Editing a minibinder against a HicB family antitoxin

The target is a type II toxin-antitoxin system HicB family antitoxin from Bacillales, or possibly one domain of it.

Target sequence: MKKEFKQTAVFYYEHHYAKKGDYQIHVRFPDLLALGLPAFTVGNSLEDAIEAAKEILEMMVECAEEDGIVLPDPTPIEMIQIDRGFDLDAPPFRILVEHVSIYL

The binder is a 77-residue minibinder with this starting sequence: MPRRRARLLRLVFDADGRSLDVDRREEEVDIDDLFRRLGAREIYSKRTRNFELRVFEAEDDDDGDRFRRYIIVKLER

Computed backbone of the complex, before any changes:
């Protein structure tokens, strides 16, 4: 029997520093980061970033279970506050907020 | 420590947090030796039933440009 684990992720699209026309997608799980879990990763495309997000989420779930930490309900997408920890002269050109679900 | 099979995710950021590179691979490494030589510091460590997770942060300087690097290491048990 598999259990769903769902969290809100923010996908930050950033232009590649050196390769014109290229980009990466930074993924952050704000609710998990607030707990001190290292819930971040990067992908080279949306498909890659979603897969990386599921991989890191699976690890975060197992790490939390090891410590007896109950993961919070995901913050609703419309309530997510965007972290401005990026370069203001080169901000992300697109931000996507989505739920990411895994089944363990 | 002996070399261990690891899944590595290397993230390289400039000083403002912009990603410069990403790399995912599996290899056998002596993780402690590697990060000691690079001067990386461990910012997270957790051992679970299925794996050990270690996350390292290092700062570098290349021609006056400062970089921040995160290395996420999943070690199979």
């Amino acid at each position: 029997m598999k259990k769903e684990f769902k969290q809100t992720a923010v996908f930050y699209y950033e232009h590649h520093y050196a390769k014109k026309g290229d980009y990466q997608i930074h993924v952050r799980f704000p609710d998990l980061l607030a707990l001190g879990l290292p819930a971040f990763t990067v992908g080279n495309s949306l498909e890659d970033a979603i897969e990386a997000a599921k991989e890191i989420l699976e690890m975060m779930v197992e790490c939390a279970e090891e410590d007896g930490i109950v993961l919070p309900d995901p913050t609703p997408i419309e309530m997510i506050q965007i972290d401005r920890g990026f370069d203001l002269d080169a901000p992300p050109f697109r931000i996507l907020v989505e739920h990411v679900s895994i089944y363990l | 420590m002996p070399r261990r099979r690891a899944r590595l995710l290397r993230l390289v950021f400039d000083a403002d947090g912009r990603s410069l590179d990403v790399d995912r691979r599996e290899e056998e490494v002596d993780i402690d030796d590697l990060f000691r030589r690079l001067g990386a510091r461990e910012i997270y460590s957790k051992r679970t039933r299925n794996f050990e997770l270690r996350v390292f942060e290092a700062e570098d300087d290349d021609d006056g440009d400062r970089f921040r690097r995160y290395i996420i290491v999943k070690l199979e048990r």

The site on the target spans strands bearing His26, Phe40 and Val42, a helical face where Met59 and Cys63 lie among acidic residues, and nearby loops. All structures and outcomes here are computed, and none has been tested by experiment. Each trial edits the current lead, initially the starting design, and is compared with it.

R7K changes the binder's first-strand Arg7, which lies against the target's Glu55 and forms a salt bridge with it. Is the variant predicted to hold on as well as before? Yes, about as well, so the current lead stays. Lys7 keeps the salt bridge, suggesting that either positive side chain serves.

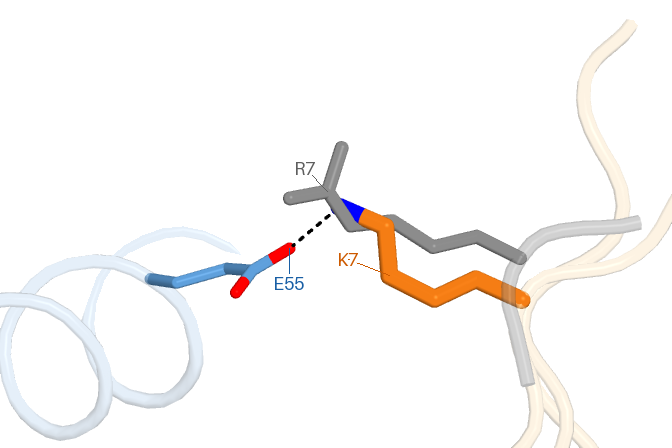
R7K beside Glu55, with the old side chain gray, the new one orange and target residues blue. Dashes in these pictures mark polar contacts in a single prediction; the text goes by what most predictions agree on, which may be fewer bonds.

The binder's Leu11 rests on the target's Phe40 and Val42, and its Val55 on Pro38. Do L11F and V55K together give tighter predicted binding? No, it is weaker, and both are dropped. Phe11 adds contacts with the target's His26 and Thr41, Lys55 trades Pro38 for Phe40, and the binder's Tyr44 loses Leu37 and Cys63. Extra bulk or a charge on this nonpolar patch could be responsible.

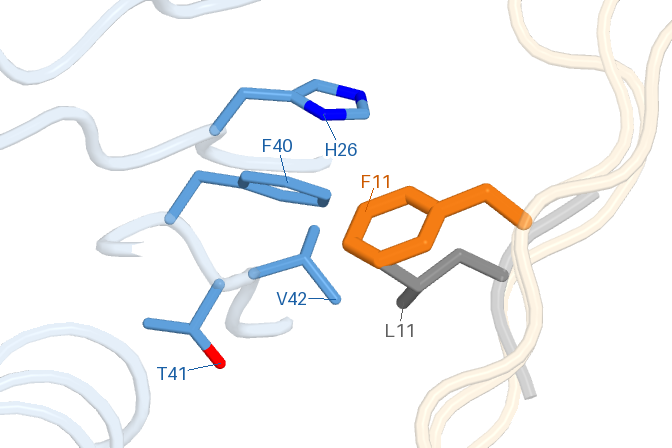
L11F with the target's His26, Phe40, Thr41 and Val42.

F13Q replaces a first-strand ring that leans on the target's His26. Is the variant expected to bind more or less avidly? About equally, and it is not kept. Gln13 only grazes His26, and the binder's Leu11 loses Phe40, so the ring appears dispensable.

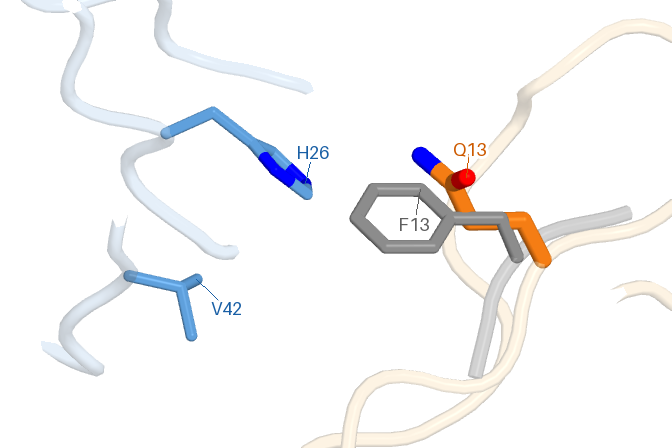
F13Q near the target's His26 and Val42.

The binder's Lys46, on the third strand, lies along the target's Cys63, Glu66 and Asp67, forming a salt bridge with Asp67. What happens to predicted affinity with K46R? It holds steady, and the current lead stands. Arg46 gives up Glu66 but retains Cys63 and the salt bridge, which may be what matters.

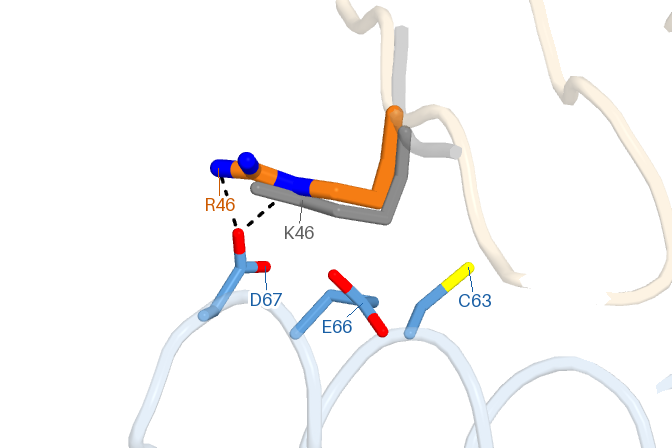
K46R with the target's Cys63, Glu66 and Asp67.

F13Y now accompanies K46R, changing the ring on the target's His26 and the lysine paired with Asp67. What is the predicted effect on binding? Negligible, and neither is kept. Tyr13 hydrogen-bonds to His26, while Arg46 preserves the lysine's contacts. Since K46R alone is also neutral, the new hydrogen bond seems to add little.

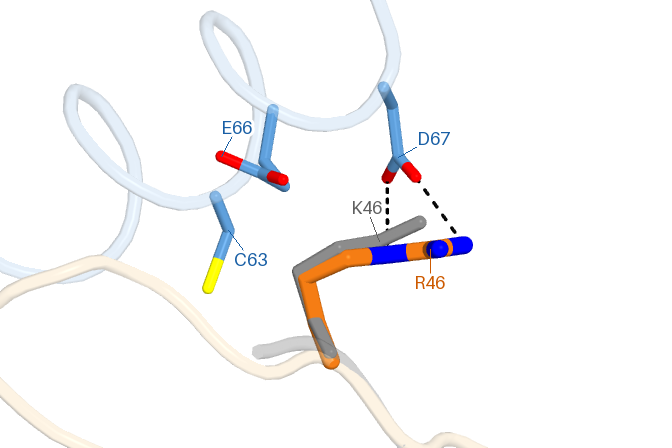
K46R, from the variant with F13Y, beside the target's Cys63, Glu66 and Asp67.

The binder's Arg24, on the second strand, hydrogen-bonds to the backbone of the target's Val42 and forms a salt bridge with Asp48. Does the modelled grip survive R24Q? Yes, it is much the same, and the current lead remains. Gln24 has no lasting target contact. Exposed polar interactions may gain little over contact with water.

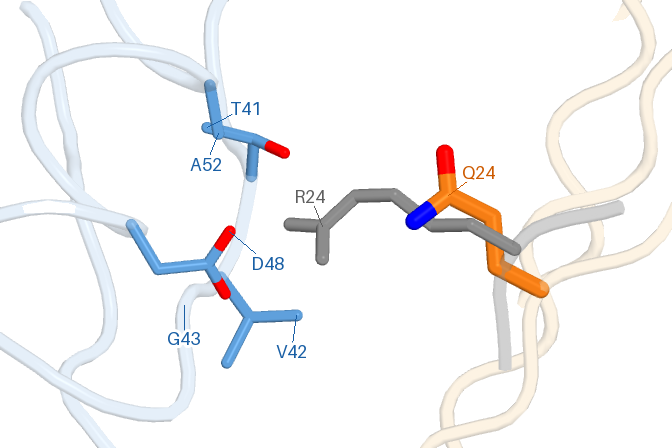
R24Q near the target's Val42, Gly43 and Asp48.

On the binder's fourth strand, Phe51 covers the target's Met59, Glu62 and Cys63, and Leu53 touches Cys63. Do F51S and L53W tighten predicted binding? No, it is far weaker, and both are discarded. The binder cannot be placed reliably, so its contacts are unknown. Losing the phenyl ring, crowding in a tryptophan, or both could spoil the fit.

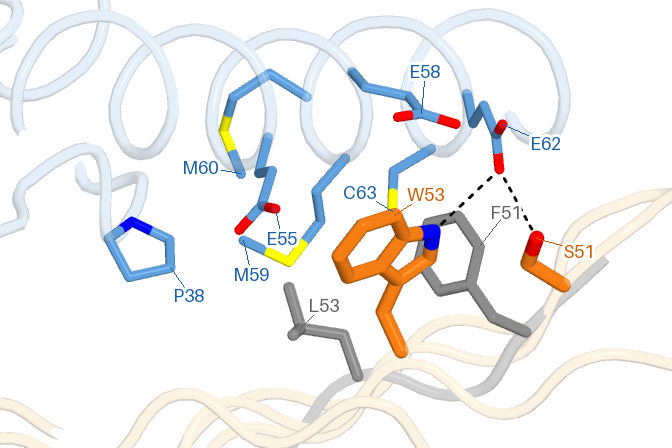
F51S and L53W with target residues including Met59, Glu62 and Cys63.

F51T replaces the same ring over the target's Met59, Glu62 and Cys63, while D65W changes a fifth-strand residue with no stable target contact. Is binding predicted to be more or less avid? Less, so neither is kept. Thr51 merely brushes Met59 and Glu62, and Trp65 stays off the target. The binder's Tyr44 also loses Leu37, and its Lys74 loses Met59. Threonine is probably too small for this surface, though D65W is not tested alone.

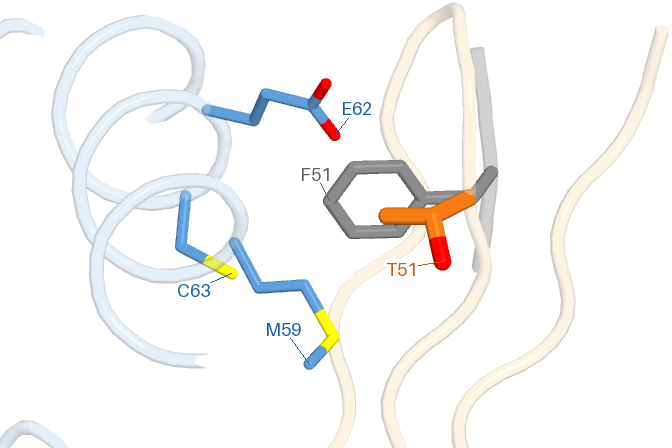
F51T beside the target's Met59, Glu62 and Cys63.

R24A removes the binder's links to the target's Val42 and Asp48, and F51L swaps the ring on Met59, Glu62 and Cys63 for leucine. What happens to computed affinity? It falls, and the pair is set aside. No dependable pose emerges. The earlier tolerance of R24Q casts suspicion on F51L, but alanine could carry its own cost.

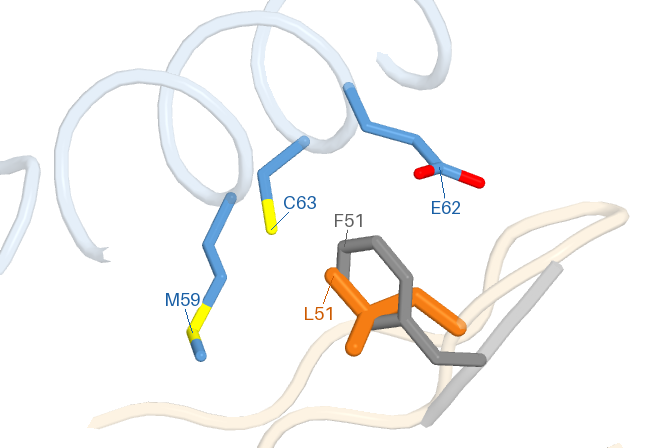
F51L with the target's Met59, Glu62 and Cys63.

V22A shortens a second-strand side chain that sits on the target's Val42. Which word describes the predicted change in binding? Improvement, and this becomes the current lead. Ala22 still touches Val42 and gains a backbone hydrogen bond to the target's Gln24. The smaller side chain plausibly lets the strand settle closer.

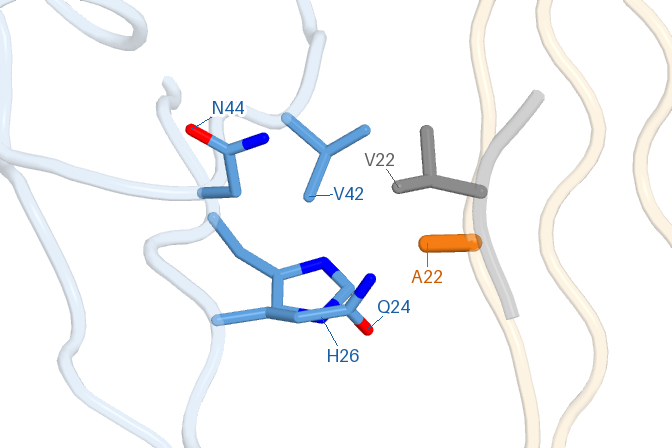
V22A near the target's Gln24, His26 and Val42.

The binder's loop residue Arg18 touches the target's Ala90, and its Lys46 pairs with Asp67. With R18Y and K46F, is the variant expected to hold on as well? No, less well, and both are dropped. Tyr18 meets Asp89 and Ala90, hydrogen-bonding to the latter's backbone. Phe46 covers Cys63, Glu66 and Asp67 but cannot form a salt bridge. Each edit removes a positive charge near acidic residues, so either may contribute.

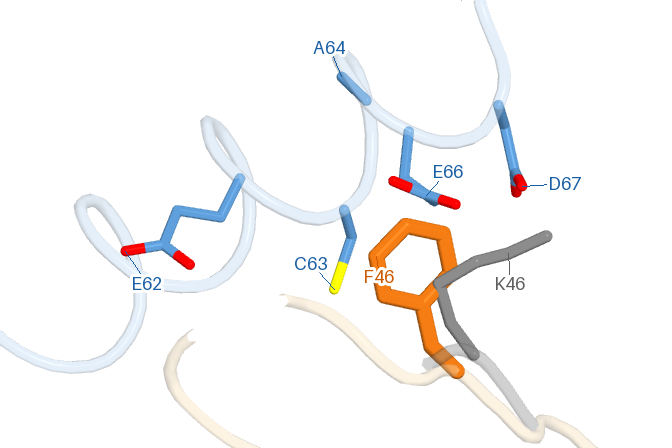
K46F with the target's Cys63, Glu66 and Asp67.

A15F enlarges a binder loop residue that makes no regular target contact. Does predicted binding tighten? No, it is essentially unchanged, and the edit is left behind. Phe15 does not engage the target either, which probably explains the indifference.

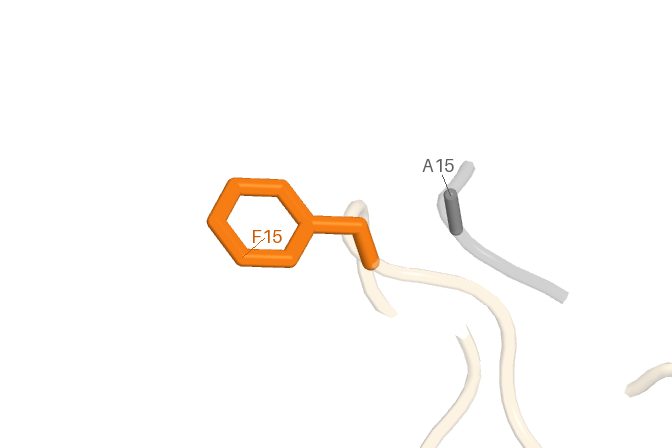
A15F, with no target residue close enough to draw.

F51K, on its own, puts a positive charge in place of the ring on the target's Met59, Glu62 and Cys63. Is the variant modelled to bind more or less avidly? Less avidly, so Phe51 stays. Lys51 forms salt bridges with Glu58 and Glu62 and touches Met59, but leaves Cys63. The binder's Asn50 loses its hydrogen bond to Glu62, and its Lys74 loses Met59. Charge pairing apparently cannot replace the ring's broad nonpolar contact.

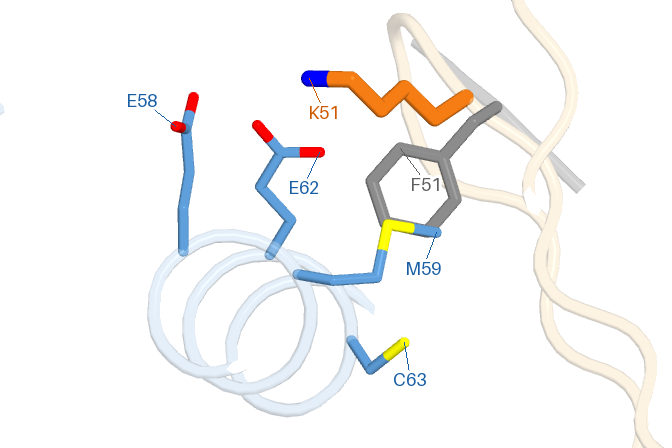
F51K among the target's Glu58, Met59, Glu62 and Cys63.

K46F again replaces the partner of the target's Asp67, now with Y70F at a fifth-strand tyrosine that just reaches Phe86. What becomes of predicted affinity? It falls sharply, and neither is kept. Phe46 touches Leu37, Cys63 and Asp67 without a salt bridge, Phe70 has no consistent contact, and the binder's Tyr44 loses Leu37. The missing charge is a recurring suspect, although the lost hydroxyl may matter too.

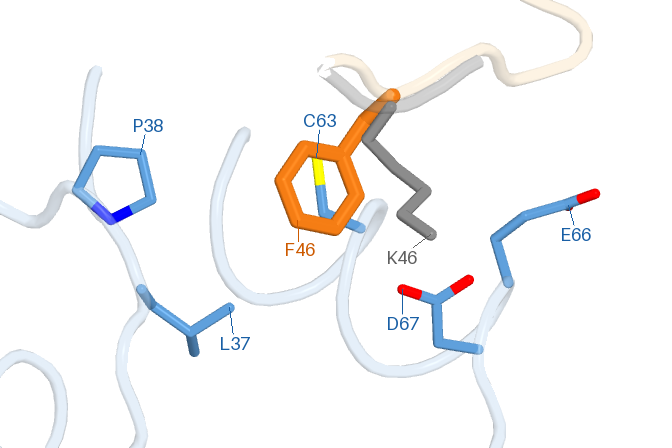
K46F near the target's Leu37, Cys63 and Asp67.

L20V shortens a second-strand residue on the target's Tyr17, and F51Y adds a hydroxyl to the ring over Met59, Glu62 and Cys63. How is binding predicted to respond? Decline, and the current lead stands. Val20 keeps Tyr17. Tyr51 hydrogen-bonds to Glu62 and the Met59 backbone but leaves Cys63. The hydroxyl may draw the ring out of place, though the edits are not separated.

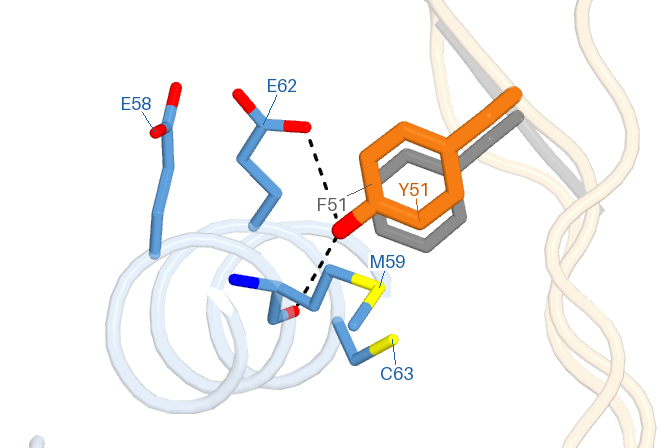
F51Y with the target's Met59, Glu62 and Cys63.

The binder's loop residue Asp16 skims the target's Leu88 and Asp89, while its Leu20 rests on Tyr17. With D16R and L20V, is the predicted hold as good as before? Yes, and even better, so both enter the current lead. Arg16 forms a salt bridge and a backbone-to-backbone hydrogen bond with Asp89, and Val20 stays on Tyr17. Reversing the charge beside an acidic loop is a likely explanation, but neither edit is tested alone.

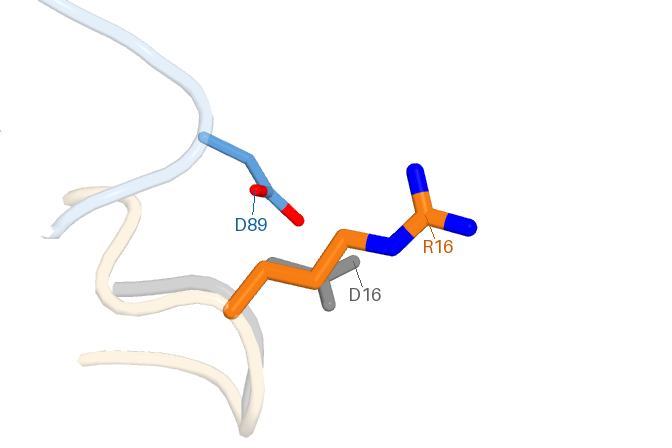
D16R beside the target's Asp89.

D14N neutralizes an aspartate in the same binder loop that has no persistent target contact. Is the variant predicted to bind more tightly? Yes, and it becomes the current lead. Asn14 also stays clear, but the binder's Arg16 gains a salt bridge with the target's Asp87. Its Arg18 gains contact with Asp87 and a hydrogen bond to the His15 backbone, while its Ser19 loses a backbone bond to Tyr17. Removing the charge may reposition the loop or ease repulsion.

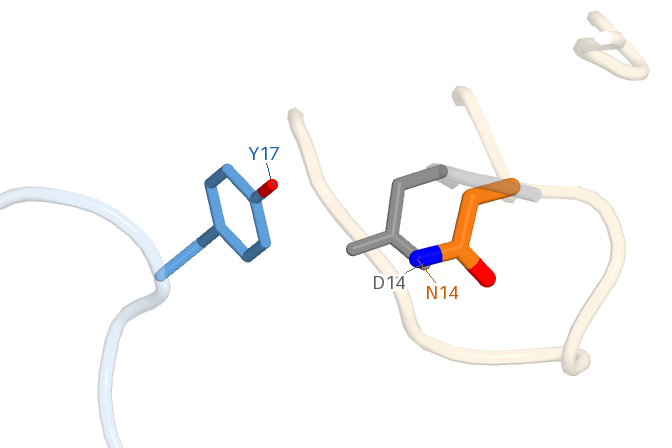
D14N near the target's Tyr17.

The binder's loop residue Asn50 hydrogen-bonds to the target's Glu62, and its fifth-strand Ile72 sits on Phe40. Do N50R and I72L make predicted binding more or less avid? More avid, and both join the current lead. Arg50 forms salt bridges with Glu58 and Glu62, while Leu72 only grazes Pro38, Ile56 and Met59. The binder's Tyr44 and Thr48 lose hydrogen bonds to Asp67 and Glu62, respectively. The added charge plausibly suits this acidic helix, but its share cannot be isolated.

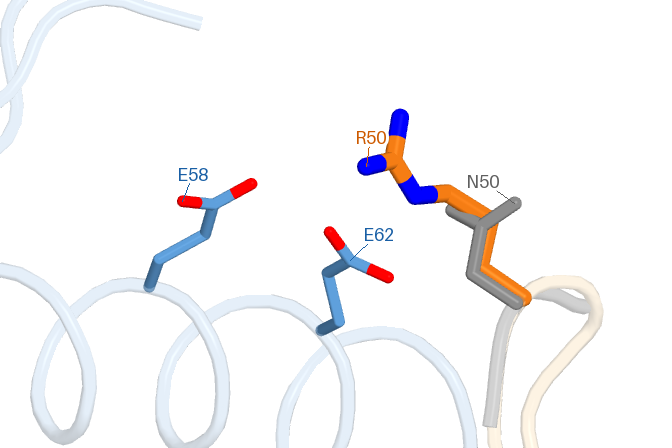
N50R with the target's Glu58 and Glu62.

G39N adds a side chain at a binder loop position that does not engage the target. What happens to expected affinity? It holds steady, and the edit is not kept. Asn39 likewise finds no lasting partner.

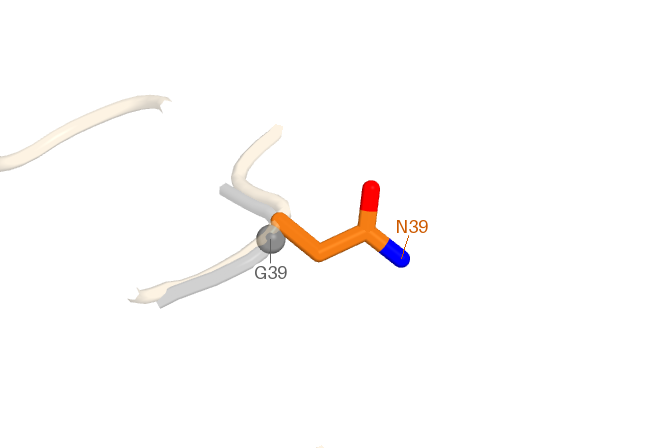
G39N, with no target residue within drawing range.

The best design overall carries D14N, D16R, L20V, V22A, N50R and I72L. It is predicted to bind far better than the starting design, with a confidently modelled interface.

Final sequence: MPRRRARLLRLVFNARGRSVDADRREEEVDIDDLFRRLGAREIYSKRTRRFELRVFEAEDDDDGDRFRRYILVKLER

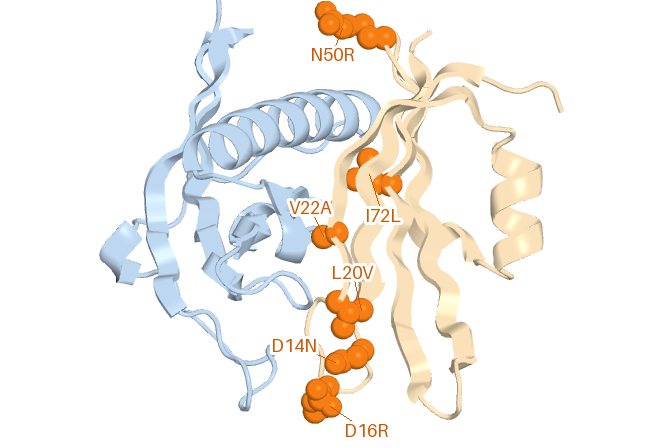
The final complex, with the target pale blue, the binder pale orange and side chains changed from the start as orange spheres.

What does this target want from a binder? The predictions favor a nonpolar center, with phenylalanine at binder position 51 over the target's Met59 and Cys63. Every variant replacing it fares worse, although only F51K is tested alone. The binder's Leu9, Leu11, Tyr44, Leu53 and Val55 extend that center across the target's Pro38, Phe40, Val42 and helical face. At binder position 22, small alanine is preferred to valine.

Around the rim, the predictions favor positive charge: lysine or arginine at binder position 46 for the target's Asp67 and, on the evidence of paired edits, arginine at 16 for the acidic loop and at 50 for Glu58 and Glu62. Neutral asparagine is preferred to aspartate at 14, while positions 7, 13, 15, 24 and 39 tolerate the single edits tried. The predictions argue against acidic residues in the binder loop at 14 and 16, against phenylalanine at 46, and against trading central nonpolar packing for extra polar bonds.